Scientist: The target is a TlpA family protein disulfide reductase from Actinomycetota: MLKRSLILLFVLAACAGPAADAGDPSGAVRGDLPQISFEEFEAILTGLEKPAVVNVWASWCIPCRAEAPLLNAAFERYGDQVVFIGVDVQDTQAGAREFLDEFGLPFVHYFDPNRDIANKLGGFGVPNTFFFAPGGELINSHLGILDERTLALNIDELLNLSP

The starting design is an 84-residue minibinder: VDKFERKLESLGKNKGYSKPYLKKLKKLKNDPKFKKWLEEEIKNNPEEYEIFVKIYQKVYGFTKKEAERLMLLQYADKYLQLNR

This is the structural model for those sequences.
């Protein structure tokens, strides 16, 4: 009797966890992007022991498409030292998945259709990139397309602030 | 070769829109549903329009006319993504 009830509860609890898993190592998004509150997002940033690069994007954003290969290359180079996070705004799950299927970007992406996260980070538009020190202090931001030099300089600054 | 289209291709170097998709986007500018949606989108998000026009001019070197053409293309793609 108790074992049967625990098994059923365990199955229900297991369903809550895996649906939020983004950042498939193969570079493909396997399901819908997880949607979280700004408070949950902020708690993730404040809990990090590494610096973070947060990129706000949309699948319909022409300069986002242009910079995506640069972000993928930066993740390949820095991803063990820097946490990369995507925030997909004013988009659909289908559009976001197609974008990630096309460009890779094998790190976590949150679905933010109403800009609940992005508006709290600050600024308008896409692409917009935010550079956080360990523990979630915003060090810098960049509105518009990144180039390799600008991205490298900001990441180097973050790494110099890390113990 | 259209100078605007060459600039557009350089923005999406290896991931530019396909010619059939780009043709689809350009046709939308005359679609009454898109035109109505666009008027509401700009009315509700005027800062977004202004920011992108400035980005395309200052960062990518487009003229204002070219930036506005690119904005129509971007809004057409946004419309198709949001309305599928």
């Amino acid at each position: 009797m108790l074992k049967r009830s625990l098994i059923l509860l365990f199955v229900l609890a297991a369903c809550a966890g895996p649906a939020a898993d983004a950042g498939d190592p193969s570079g493909a998004v396997r399901g819908d992007l997880p949607q979280i509150s700004f408070e949950e997002f902020e708690a993730i940033l404040t809990g990090l022991e590494k610096p973070a690069v947060v990129n706000v994007w949309a699948s319909w954003c022409i300069p986002c498409r242009a910079e995506a290969p640069l972000l993928n290359a930066a993740f390949e180079r820095y991803g063990d030292q820097v946490v990369f996070i995507g925030v997909d705004v004013q988009d659909t799950q289908a559009g976001a998945r197609e974008f990630l299927d096309e460009f890779g970007l094998p790190f976590v992406h949150y679905f933010d259709p109403n800009r609940d996260i992005a508006n709290k980070l600050g600024g308008f538009g896409v692409p917009n990139t935010f550079f956080f020190a360990p523990g979630g202090e915003l060090i810098n931001s960049h509105l518009g397309i990144l180039d390799e030099r600008t991205l490298a300089l900001n990441i180097d600054e973050l790494l110099n602030l890390s113990p | 070769v259209d100078k605007f289209e060459r600039k557009l291709e350089s923005l999406g170097k290896n991931k530019g829109y396909s010619k059939p998709y780009l043709k689809k986007l350009k046709k939308l500018k005359n679609d009454p549903k898109f035109k109505k949606w666009l008027e509401e989108e700009i009315k509700n998000n005027p800062e977004e329009y202004e920011i992108f026009v400035k980005i395309y001019q200052k960062v990518y070197g487009f003229t204002k006319k070219e930036a506005e053409r690119l904005m129509l293309l971007q809004y057409a793609d946004k419309y198709l993504q949001l309305n599928r």

How does it sit?

Colleague: The structures and binding outcomes are all computed, not measured. Binder helix 5 lies along the target's W60 and I62, while helix 4 covers the target's F124 to V126, L143, I145 and P63. The binder's K15 and Y17 reach target R65, and its R84 forms a salt bridge with target E98.

Scientist: In round one, is V59->S + Q81->Y expected to increase affinity?

Colleague: No, a decrease is expected. V59 grazed target I145 and Q81 rested on target W60, but the variant cannot be placed reliably. Lost hydrophobicity or added bulk could be responsible. The starting design remains our reference, the best so far, on which each round builds.

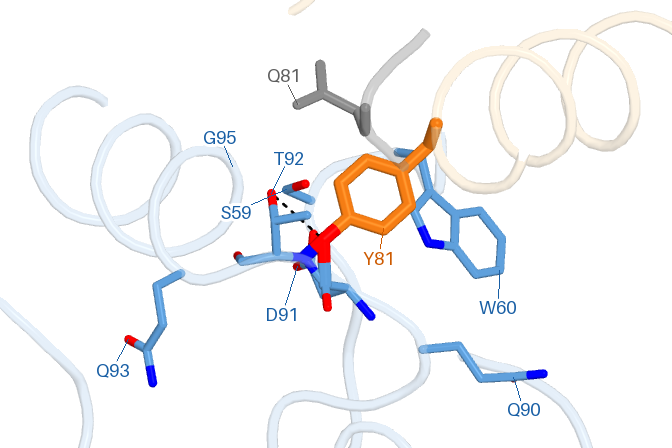
Q81->Y near target S59, W60 and D91, with the old side chain gray, the new one orange and the target blue. Here and below, any dashes link polar atoms that lie close in one sampled model; the text counts only contacts that most of the models share.

Scientist: Can you tell me whether D77->S + Q81->M improves predicted affinity?

Colleague: Yes, it improves, and both mutations carry forward. Both positions packed against target W60. Now S77 only brushes it, and M81 lightly touches target S59, T92, G95 and E98. The binder's Y17 and Y60 gain hydrogen bonds to the target backbone. Shedding a charge beside the tryptophan may help, but the two effects cannot be separated.

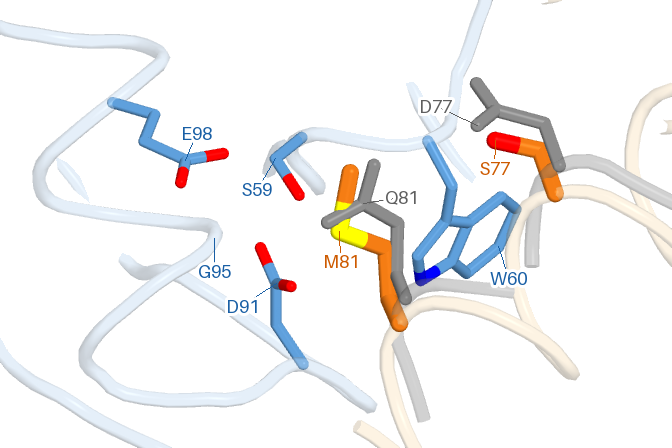
D77->S + Q81->M beside target S59, W60 and E98.

Scientist: Tell me if N45->G + E48->D compromises modelled binding.

Colleague: It does, so the reference stays. Both residues skimmed target Q90, E48 also target G125, and no dependable pose remains. Such light contacts explain little, though glycine could loosen the binder's loop.

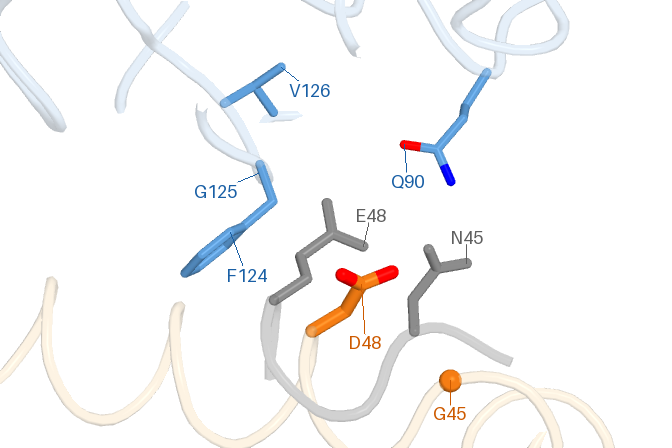
N45->G + E48->D near target Q90 and G125.

Scientist: Is L8->F + E47->Q expected to raise affinity?

Colleague: No, essentially no change is expected, and neither is kept. In helix 1, F8 meets target I62 as leucine did. Q47 eases off target F124 while the binder's E48 moves against it, perhaps an even trade.

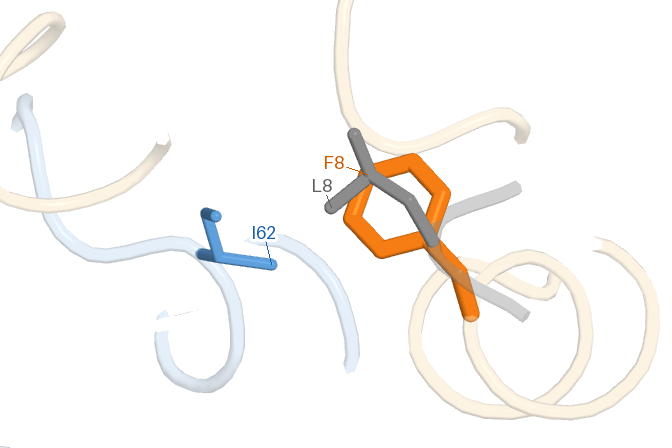
L8->F beside target I62.

Scientist: Does L73->S improve predicted affinity?

Colleague: No, it drops, and the leucine stays. L73 has no persistent target contact in the reference, and serine just grazes target I62. Yet the binder shifts, its L11 leaving target I62 and its K15 losing target R65 and F103. The leucine may support the binder's own fold.

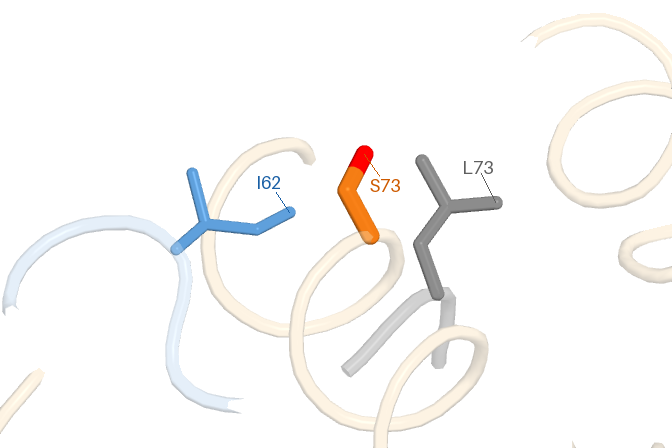
L73->S near target I62.

Scientist: Tell me if F52->Y + Q74->R harms modelled binding.

Colleague: Yes, severely, so we keep the reference. F52 lay on target G125 and V126, and Q74 packed against target I62 and hydrogen-bonded to its backbone. The variant has no trustworthy pose. A long, charged arginine may suit that spot poorly, though either mutation could be responsible.

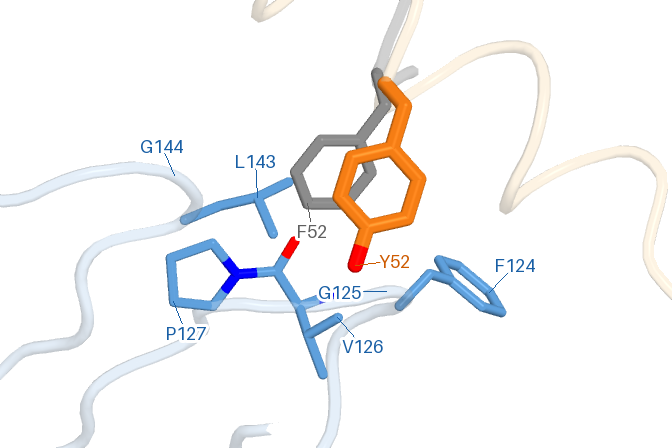
F52->Y, overlaid on the earlier pose, near target F124, G125 and V126.

Scientist: Is G12->A + F52->Y expected to increase affinity?

Colleague: Yes, an increase is expected, making this the reference. Y52 keeps the ring's contacts and adds a hydrogen bond to the backbone of target V126. A12 packs against target A66, which glycine hardly reached. The binder shifts, bringing its Y21 onto target R65 and its L25 onto target I62. Credit is unresolved, but arginine now looks the likelier problem in the previous round.

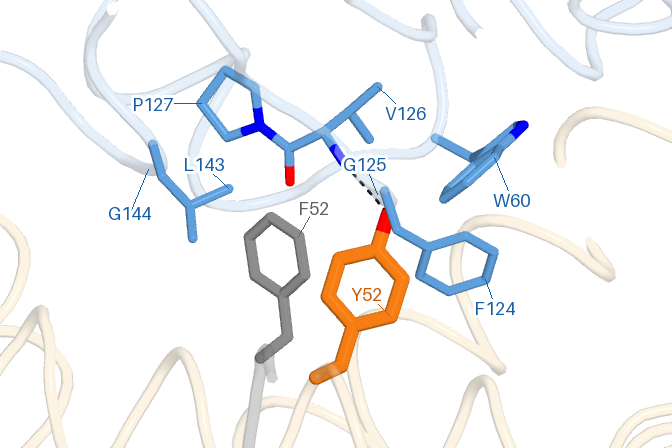
F52->Y among target W60, G125 and V126.

Scientist: Can you say whether L25->V + K78->E improves predicted affinity?

Colleague: No, it falls sharply, and both are discarded. L25 covered target I62 and K78 lay along target W60; now no pose is convincing. Valine may not reach, and glutamate offers the ring less hydrocarbon and the opposite charge.

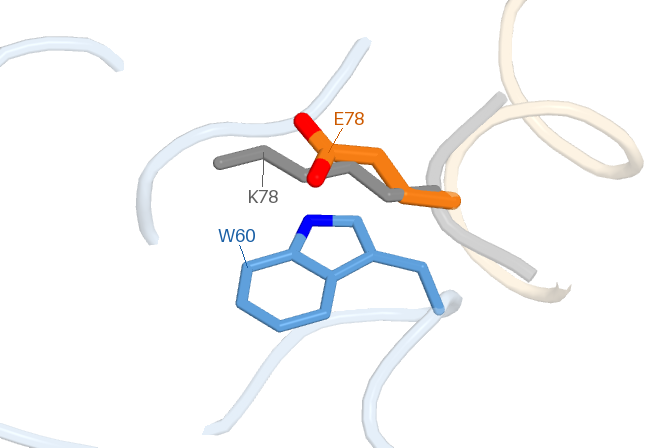
K78->E beside target W60.

Scientist: Tell me if Q74->T compromises modelled binding.

Colleague: It doesn't; it strengthens it, and threonine joins the reference. Both residues pack against target W60, but now the binder's Y52 does too. A shorter side chain may let the surfaces settle together there, although the binder's A12, I55 and L70 lose some packing.

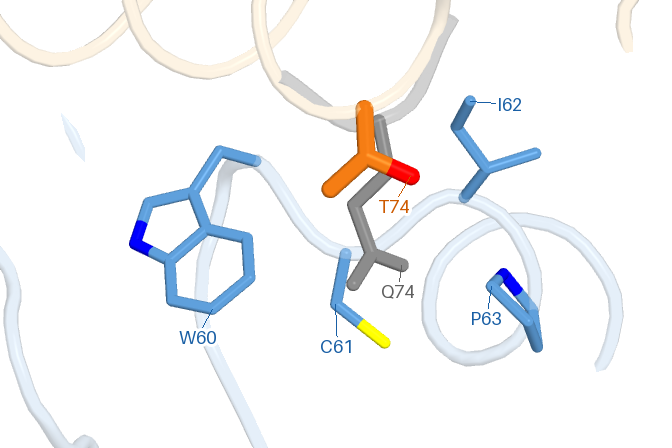
Q74->T beside target W60 and I62.

Scientist: Is Y17->F expected to raise affinity?

Colleague: No, little change is expected, so tyrosine stays. It hydrogen-bonds to the backbone of target I62 and packs on target R65 and A66. Phenylalanine gives up the bond and packs on target I62 and A66, suggesting the hydroxyl is dispensable.

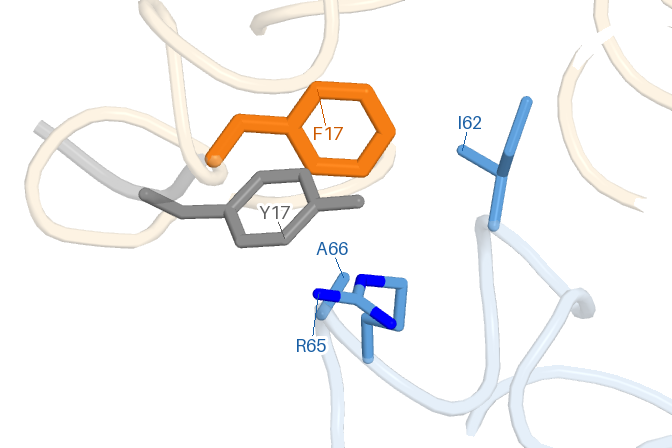
Y17->F near target I62, R65 and A66.

Scientist: Does Y21->K + Y60->W + L70->I improve predicted affinity?

Colleague: No, it drops steeply, and none is kept. Y21 rested on target R65, L70 grazed target I62, and Y60 sat between target P63 and I145, bonding to the latter's backbone. No reliable pose survives. Lysine could repel the arginine, and tryptophan adds bulk while removing the hydroxyl.

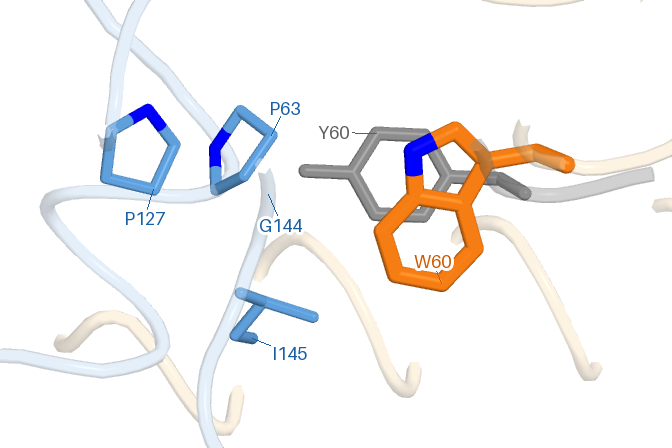
Y60->W, overlaid on the earlier pose, near target P63 and I145.

Scientist: Tell me if Y52->I + Y60->F + M81->Q weakens modelled binding.

Colleague: Yes, greatly; the reference holds and the variant's placement is uncertain. Position 52 loses the ring that met target W60, G125 and V126, and position 60 loses its hydroxyl. M81, by now packed against target S59, W60, G95 and E98, turns polar. Any of these could matter.

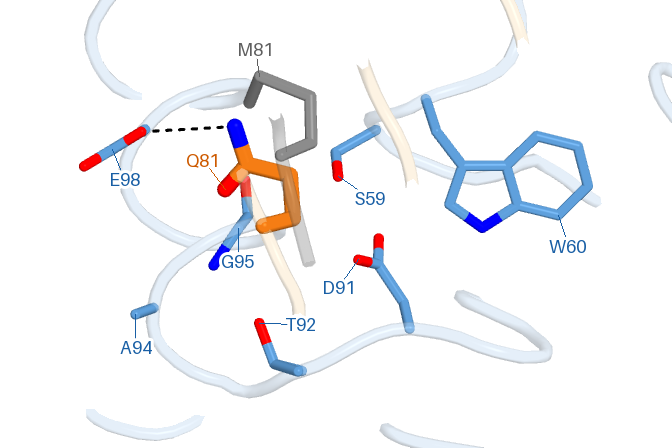
M81->Q among target S59, W60, G95 and E98.

Scientist: Is L11->F + M81->D expected to increase affinity?

Colleague: No, a large decrease is expected, without a credible pose, so neither carries forward. Phenylalanine may crowd target I145, where L11 packed. Aspartate would replace methionine's packing with a negative charge near target E98.

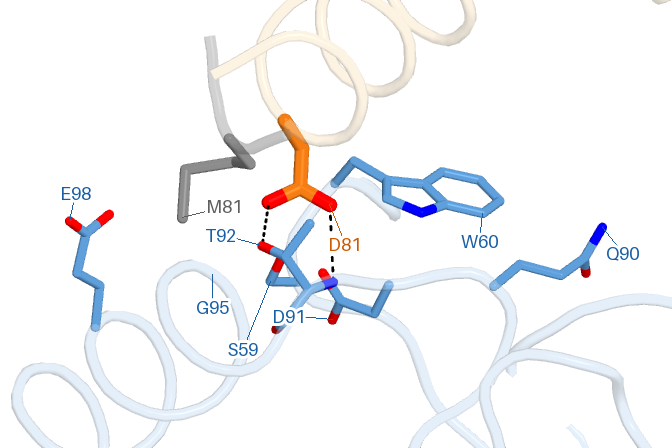
M81->D near target W60, D91 and E98.

Scientist: Can you tell me whether S77->L improves predicted affinity?

Colleague: No, it falls a long way, and serine stays. S77 now packs against target W60 and hydrogen-bonds to its backbone, whereas the leucine variant finds no secure placement. This lone mutation suggests a tight site suited to a small hydrogen-bond donor.

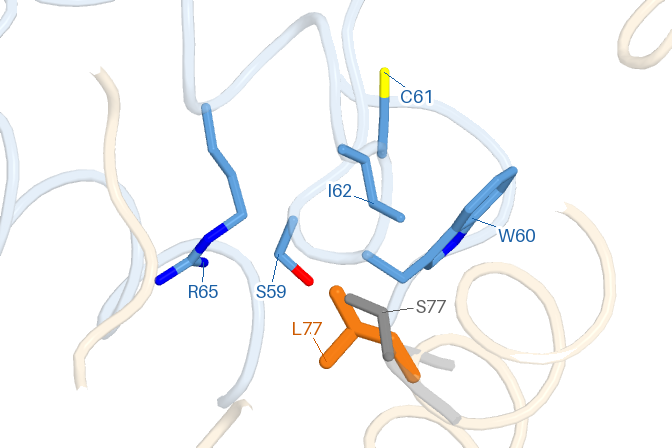
S77->L beside target S59, W60 and C61.

Scientist: Tell me if Y21->F + E48->D + T74->E compromises modelled binding.

Colleague: Yes, heavily, leaving no clear pose and the reference unchanged. Y21 lay on target R65, E48 brushed target Q90, and T74 met target W60. Glutamate, like arginine earlier, makes position 74 longer and charged, but E48->D has also appeared in a setback before.

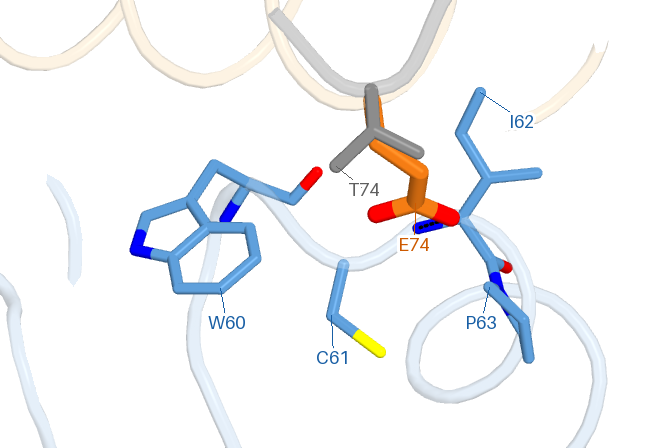
T74->E beside target W60 and I62.

Scientist: Is Y21->L + S77->Q expected to raise affinity?

Colleague: No, a steep decrease is expected, and both are dropped. The variant cannot be positioned with confidence. Leucine removes the ring against target R65, and glutamine, though polar, may be too large for serine's place against target W60.

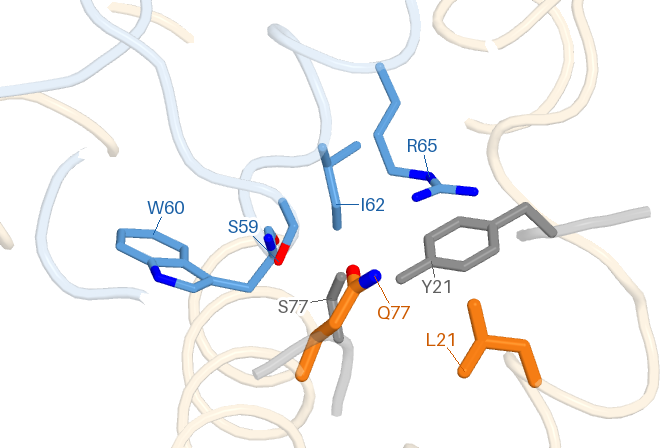
Y21->L + S77->Q near target W60 and R65.

Scientist: Does R6->K + S18->N + L70->F improve predicted affinity?

Colleague: Yes, it does, and all three enter the reference. F70 packs against target I62 and P63, where leucine only grazed the isoleucine. N18 reaches target A66, which serine did not, while the binder's Y17 lets go of it. Position 6 has no lasting contact either way. Fuller packing plausibly helps, though no mutation is isolated.

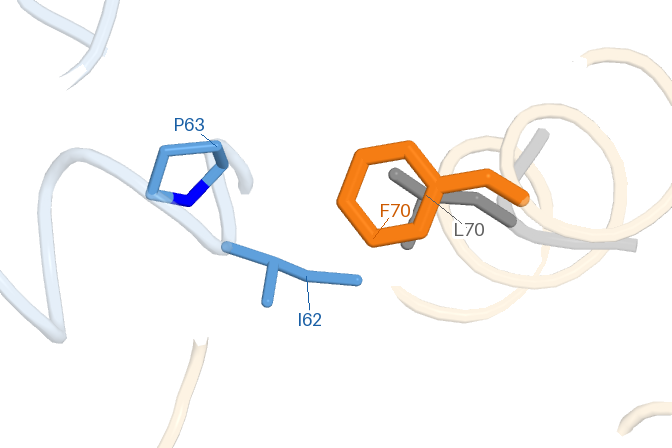
L70->F beside target I62 and P63.

Scientist: Tell me if I51->V compromises modelled binding.

Colleague: No, it is about the same, and isoleucine stays. Both residues pack against target F124, so the extra carbon seems unnecessary. The binder's Y52 regains its hydrogen bond to target V126 without evident benefit.

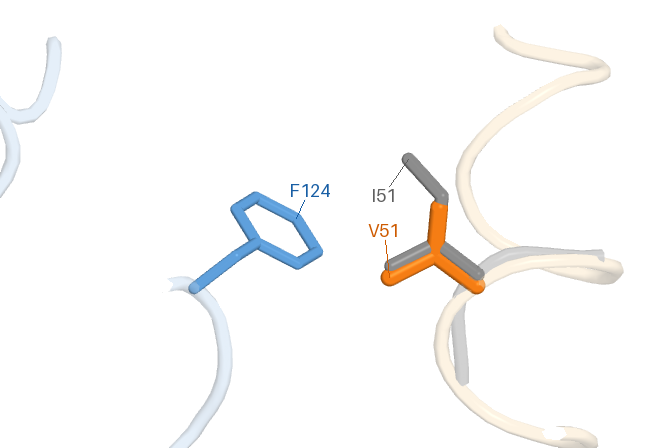
I51->V beside target F124.

Scientist: Which design comes out best overall?

Colleague: The one carrying R6->K + G12->A + S18->N + F52->Y + L70->F + Q74->T + D77->S + Q81->M. It is predicted to bind far better than the start, with a confidently modelled interface. Its sequence is: VDKFEKKLESLAKNKGYNKPYLKKLKKLKNDPKFKKWLEEEIKNNPEEYEIYVKIYQKVYGFTKKEAERFMLLTYASKYLMLNR

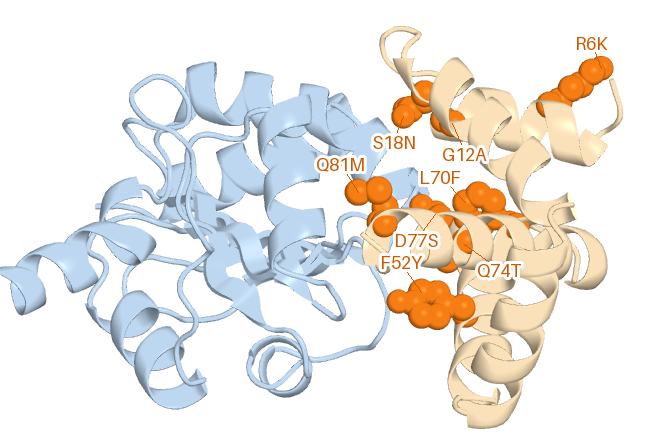
The final complex, with the target pale blue, the binder pale orange and side chains that differ from the start as orange spheres.

Scientist: What does this target want from a binder?

Colleague: The predictions favor close packing around target W60, with compact, uncharged T74 and S77, the serine bonding to the backbone, and longer K78, M81 and L82 alongside. They favor hydrophobic cover for target I62 and P63 from L22, L25 and F70, and for target F124 from I51, Y52 and I55. The binder's Y60 packs on target I145 and bonds to its backbone, Y21 meets target R65, and R84 pairs with target E98. Positions 8, 17, 47 and 51 tolerate the substitutions tried.

The predictions most directly discourage bulk at binder position 77 and serine at 73. Less certainly, since these mutations came in combinations, they argue against long, charged residues at 74, acids at 78 or 81, shortening E48, and replacing the tyrosines at 21, 52 and 60.